The target is the small ubiquitin-related modifier protein of Striga.

Target sequence: MASAKVKKESEGPITVKIQIDRGGQIGQQSRSFTIHMDDPLRRIMLDFCDFFNLIYPLLRFTFEGLRIRESHTARDLGIEDGDVIDVFSEATGGYMLKINS

Starting nanobody, numbered sequentially along the chain: QVQLVESGGGLVQAGGSLRLSCAASGFTIENYRNRWYRQAPGKEREWVAAIKPDGSGTYYADSVKGRFTISRDNAKNTVYLQMNSLKPEDTAVYYCNVSETDPYGRNIFYWGQGTQVTVSA

All structures and binding effects described here are predictions rather than measurements, and they may be mistaken.

The first mutant, S99→H in the nanobody's CDR3, is strongly disfavored by the calculation. In the starting design, which serves as the reference, S99 lies against target E64 and hydrogen-bonds to it. With histidine, no reliable binding arrangement emerges, perhaps because the ring cannot fit where the small hydroxyl does.

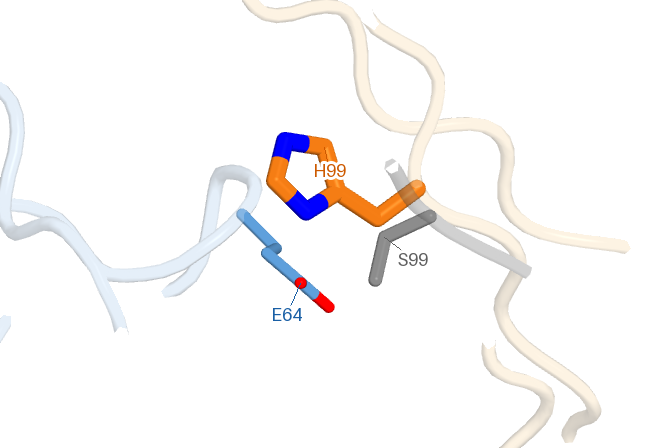
S99→H overlaid on the reference pose beside target E64, with the old side chain gray, the new one orange and the target blue. Throughout, dashed lines are the polar contacts of just the one model drawn; the text goes by what most predictions agree on, which may be fewer bonds.

R35→W, in CDR1, is expected to give a much weaker binder. The arginine rests on target F63, forms salt bridges with E64, E80 and D83, and hydrogen-bonds to the backbone of G78. Tryptophan brings bulk but no charge to this acidic cluster, which probably explains why the complex becomes uncertain.

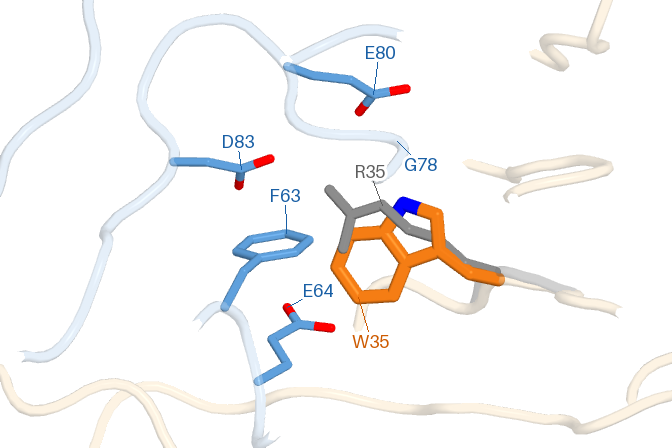
R35→W overlaid near target F63, E64, G78, E80 and D83.

With N97→F and F109→Y together in CDR3, the modelled interaction gets weaker. F97 touches target E64 but cannot supply the asparagine's hydrogen bond. Y109 keeps the phenylalanine's contacts with target E64 and G65 and adds a hydrogen bond to D86. The nanobody shifts, gaining some contacts while its Y37, E44 and S99 lose hydrogen bonds to target L77, H72 and E64, respectively. Weakened polar pairing around E64 is a plausible cost.

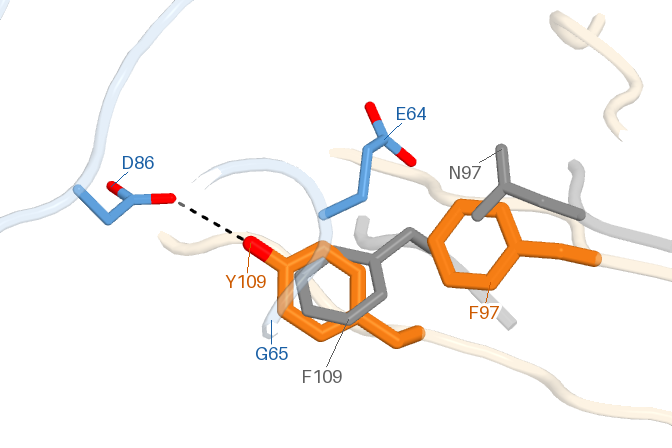
N97→F and F109→Y with target E64, G65 and D86.

The mutant combining R33→I in CDR1 with F109→H is far inferior by the score. Isoleucine cannot replace the arginine's salt bridges to target E80 and D83, and histidine offers a smaller, more polar ring to E64 and G65. Either change could account for the lack of a dependable pose.

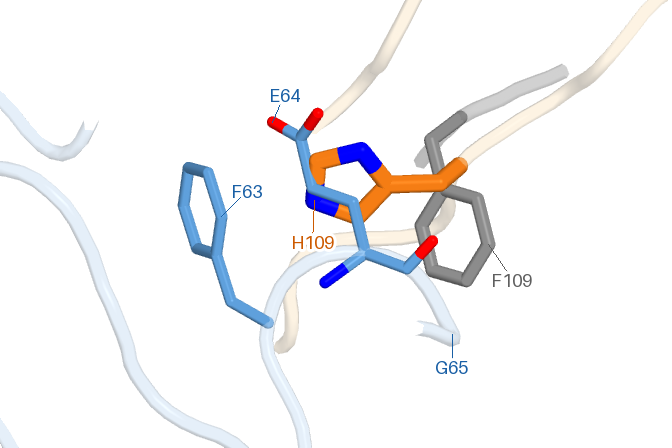
F109→H overlaid near target F63, E64 and G65.

S99→Q with F109→I also leaves the modelled interaction much weaker, and its geometry unsettled. Glutamine can hydrogen-bond but may be too long for the serine's place beside target E64, while branched isoleucine lacks the flat face that F109 presents to E64 and G65.

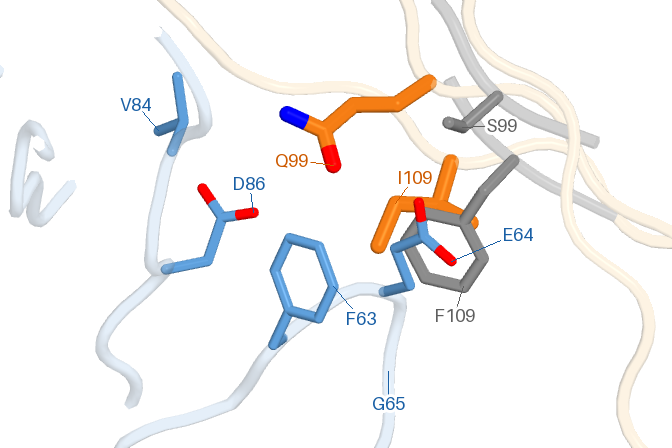
S99→Q and F109→I among target F63, E64, G65, V84 and D86.

Pairing S99→Y with F109→Y is heavily disfavored by the calculation, which finds no convincing complex. Y109 was compatible with a bound pose earlier, so suspicion falls on Y99, whose hydroxyl sits at the far end of a large ring.

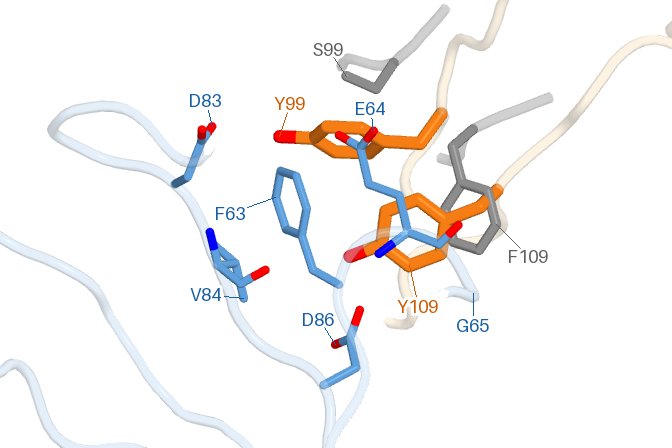
S99→Y and F109→Y overlaid near target E64, G65, D83 and D86.

A far weaker binder is expected from R35→Y with S99→I. One substitution removes a positive charge from the target's acidic cluster, and the other removes a hydrogen-bond donor to its E64. The pose is unreliable, and the two effects cannot be separated.

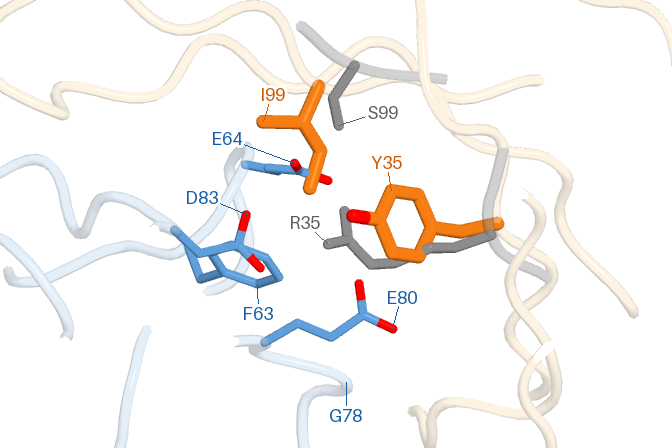
R35→Y and S99→I overlaid near target F63, E64, E80 and D83.

A50→V in CDR2, together with G105→A in CDR3, is inferior by the score. Valine turns a marginal contact with target E80 into a real one, but A105 loses the glycine's backbone hydrogen bond to target Q19. As the pose moves, nanobody R35 loses its salt bridge to E80, and N107 its hydrogen bond to the backbone of target V84. Valine may crowd E80, or the loop may need glycine's conformational freedom.

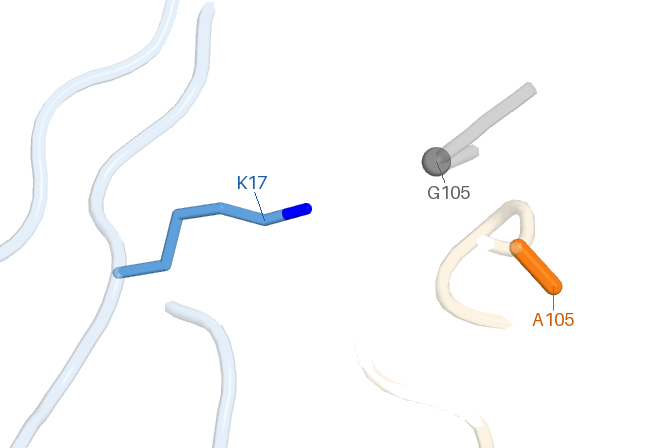
G105→A beside target K17.

For S99→G with G105→S, the modelled interaction gets much weaker and no trustworthy pose remains. The hydroxyl that binds target E64 disappears, while the added side chain at 105 may restrict the backbone that reaches target Q19.

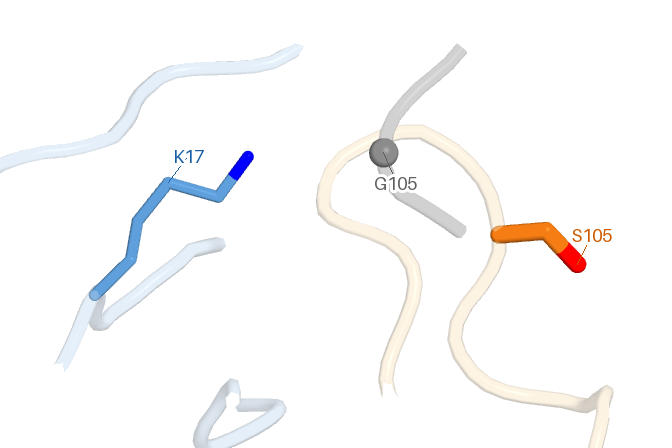
G105→S overlaid beside target K17.

The calculation strongly disfavors R33→N with G105→T and cannot place the mutant with confidence. Asparagine is too short and too neutral to reproduce the salt bridges to target E80 and D83, and branched threonine could strain the loop near Q19.

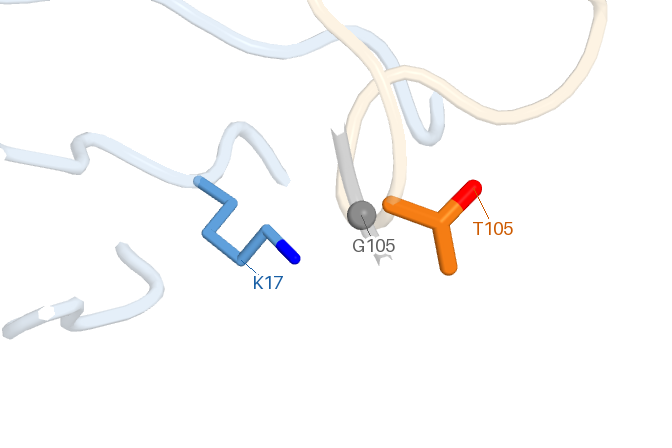
G105→T overlaid beside target K17.

T101→I, in CDR3, is expected to give a stronger binder. Threonine only grazes target V84, whereas isoleucine settles against it. Exchanging a hydroxyl for a larger hydrocarbon group probably suits this nonpolar side chain on a target strand. This mutant becomes the reference.

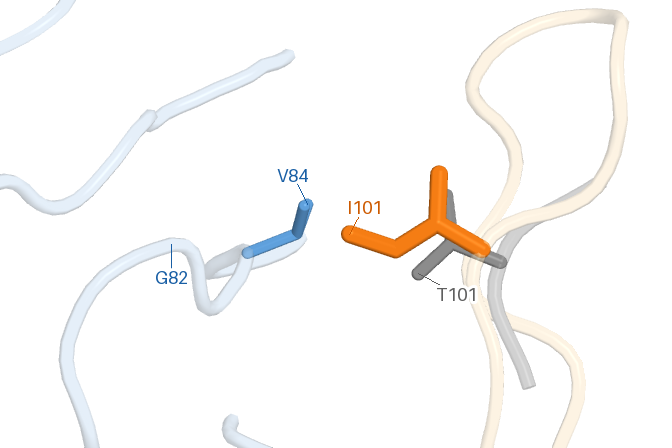
T101→I with target G82 and V84.

R35→K, combined with P53→E in CDR2, is favored by the calculation. Of the arginine's contacts, lysine retains only the salt bridge to target E64. Nanobody R33 now reaches E64 too, and I101 extends onto target D83, although S99 lies less snugly against E64. Neither proline nor glutamate at 53 makes steady contact. The gain cannot be assigned to one substitution, but the contrast with tryptophan suggests that positive charge at 35 matters more than arginine's whole network. Both substitutions are carried forward.

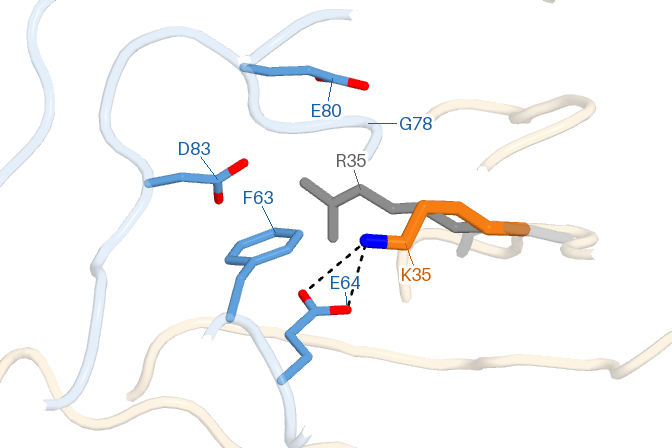
R35→K with target F63, E64, G78, E80 and D83.

Adding Y59→P in CDR2 and Y110→W in CDR3 makes the modelled interaction stronger. Y59 has no persistent target contact and P59 merely brushes target E80, while neither aromatic residue at 110 engages the target steadily. The contacts do not explain the improvement. The reference now includes both changes.

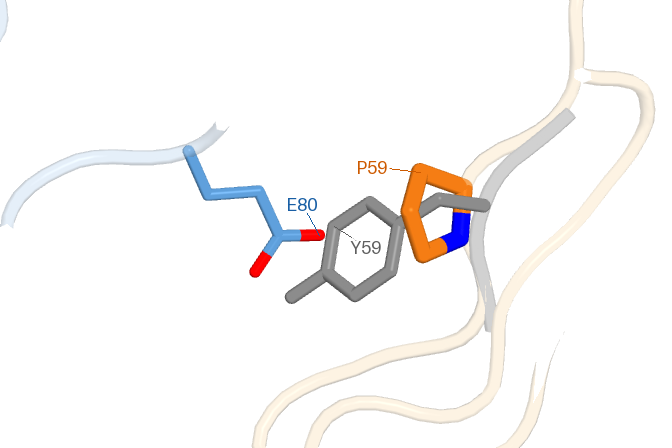
Y59→P near target E80.

I101→D with F109→K is far inferior by the score, with no well-defined complex. Aspartate puts a negative charge where isoleucine meets target V84 and the acidic D83. Lysine might seem suited to target E64, but it gives up the ring that covers E64 and G65.

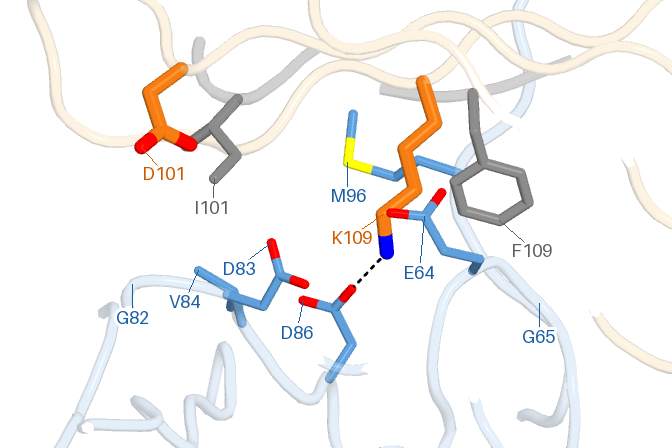
I101→D and F109→K with target E64, G65, D83 and V84.

The CDR3 pair S99→Y and R106→F is expected to bind much more weakly, and its pose is doubtful. R106 makes only glancing contact with target Q19, so the likelier cause is again a bulky ring replacing the serine that binds E64.

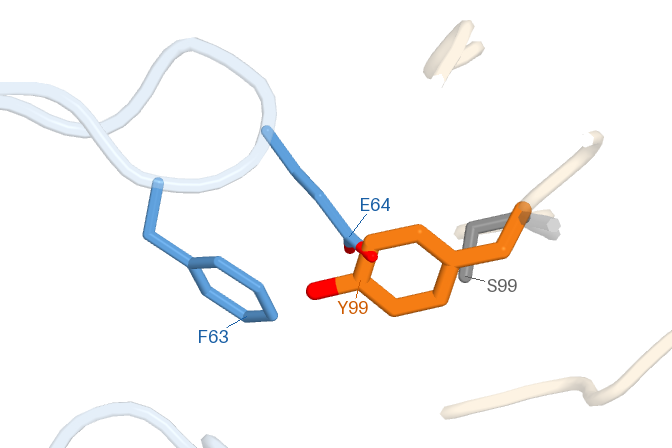
S99→Y overlaid near target F63 and E64.

On its own, F109→R is strongly disfavored by the calculation, leaving no credible docking geometry. This mutant isolates position 109. Even beside the acidic target E64, a positive charge apparently cannot replace an aromatic face lying over E64 and G65.

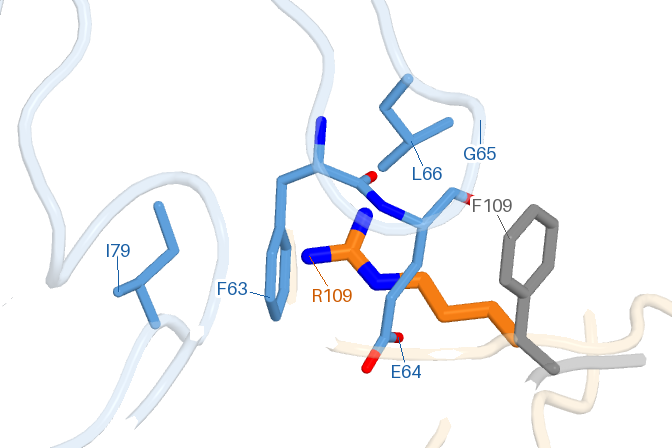
F109→R overlaid near target F63, E64, G65 and L66.

When K52→Y in CDR2 accompanies N107→E in CDR3, the modelled interaction gets far weaker and the pose uncertain. K52 is only at the fringe of target E80, but N107 hydrogen-bonds to target D86 and the backbone of V84. Glutamate lacks the amide's donor group and would probably repel D86, though the lost lysine charge may also contribute.

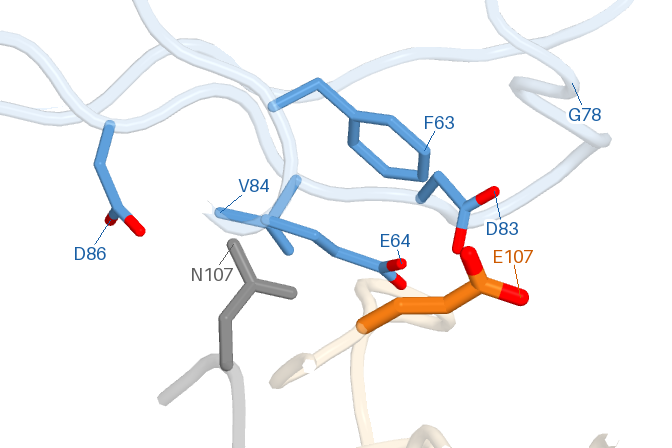
N107→E overlaid near target E64, D83, V84 and D86.

R33→Y with F109→K ranks far below the reference by the score. R33 by now bridges target E64, E80 and D83, which neutral tyrosine cannot do, and position 109 again loses its ring. Either loss could explain why the complex cannot be modelled reliably.

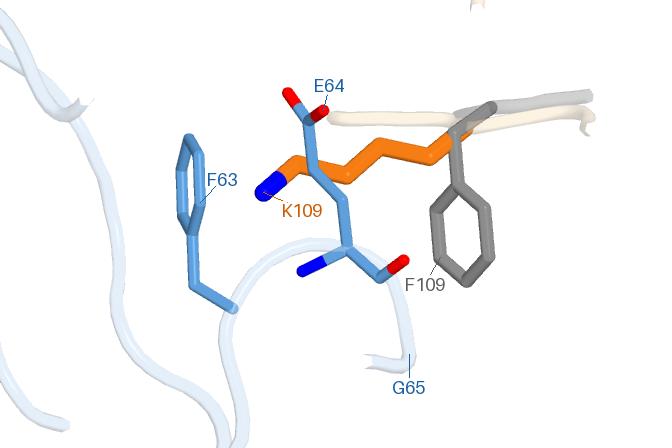
F109→K overlaid near target F63, E64 and G65.

S99→G with R106→K is expected to be a weaker binder. Lysine skims target Q19 just as arginine does, while glycine loses the hydrogen bond to target E64 and scarcely reaches it. The missing hydroxyl is the likely cost. A pose survives here, which suggests that the earlier pairing with G105→S suffered partly from the change at 105, although the reference was different then.

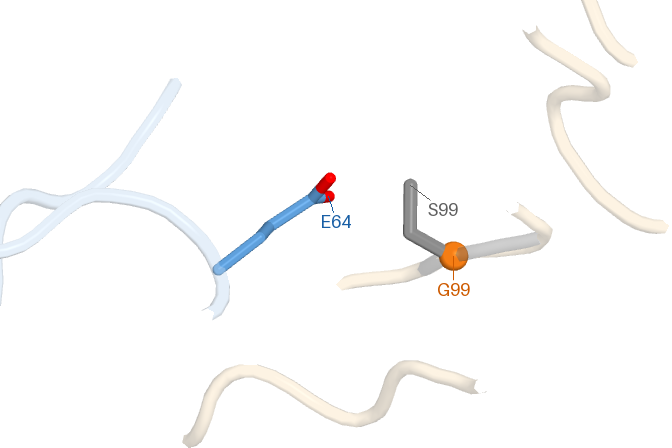
S99→G beside target E64.

The best design overall carries R35→K, P53→E, Y59→P, T101→I and Y110→W. It has a confidently predicted interface and is expected to be a much stronger binder than the starting nanobody.

Final sequence: QVQLVESGGGLVQAGGSLRLSCAASGFTIENYRNKWYRQAPGKEREWVAAIKEDGSGTPYADSVKGRFTISRDNAKNTVYLQMNSLKPEDTAVYYCNVSEIDPYGRNIFWWGQGTQVTVSA

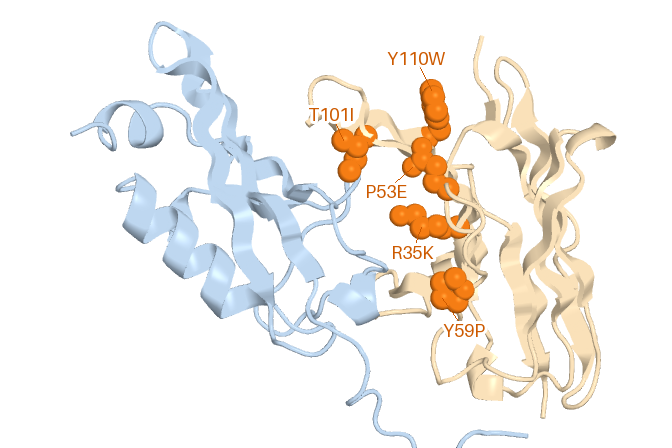
The final complex, with the target pale blue, the nanobody pale orange and the side chains that differ from the start as orange spheres.

The predictions favor a binder that meets the target's acidic loop residues E64, E80 and D83 with positive charge, supplied here by arginine at 33 and lysine or arginine at 35. Target E64 is the hub, also taking hydrogen bonds from the compact side chains of nanobody N97 and S99. Beside it, the calculation prefers phenylalanine at 109 over target E64 and G65. Along the target's strands it favors hydrophobic isoleucine at 101 against V84, asparagine at 107 for D86 and the V84 backbone, and glycine at 105 near Q19, though the last two are varied only alongside other substitutions.

The nanobody framework completes the modelled interface. Y37, R45 and W111 gather around target L66, Y37 and W47 meet L77, and E44 pairs with target R69. These positions are never varied, so their preferences are untested.

The changes to avoid, according to the predictions, are bulk at 99, an aromatic residue at 35 and a charged replacement for the ring at 109. Evidence from paired substitutions also argues against removing the charge at 33 or the hydroxyl at 99, adding a side chain at 105, and placing acids at 101 or 107, where they face an already acidic surface.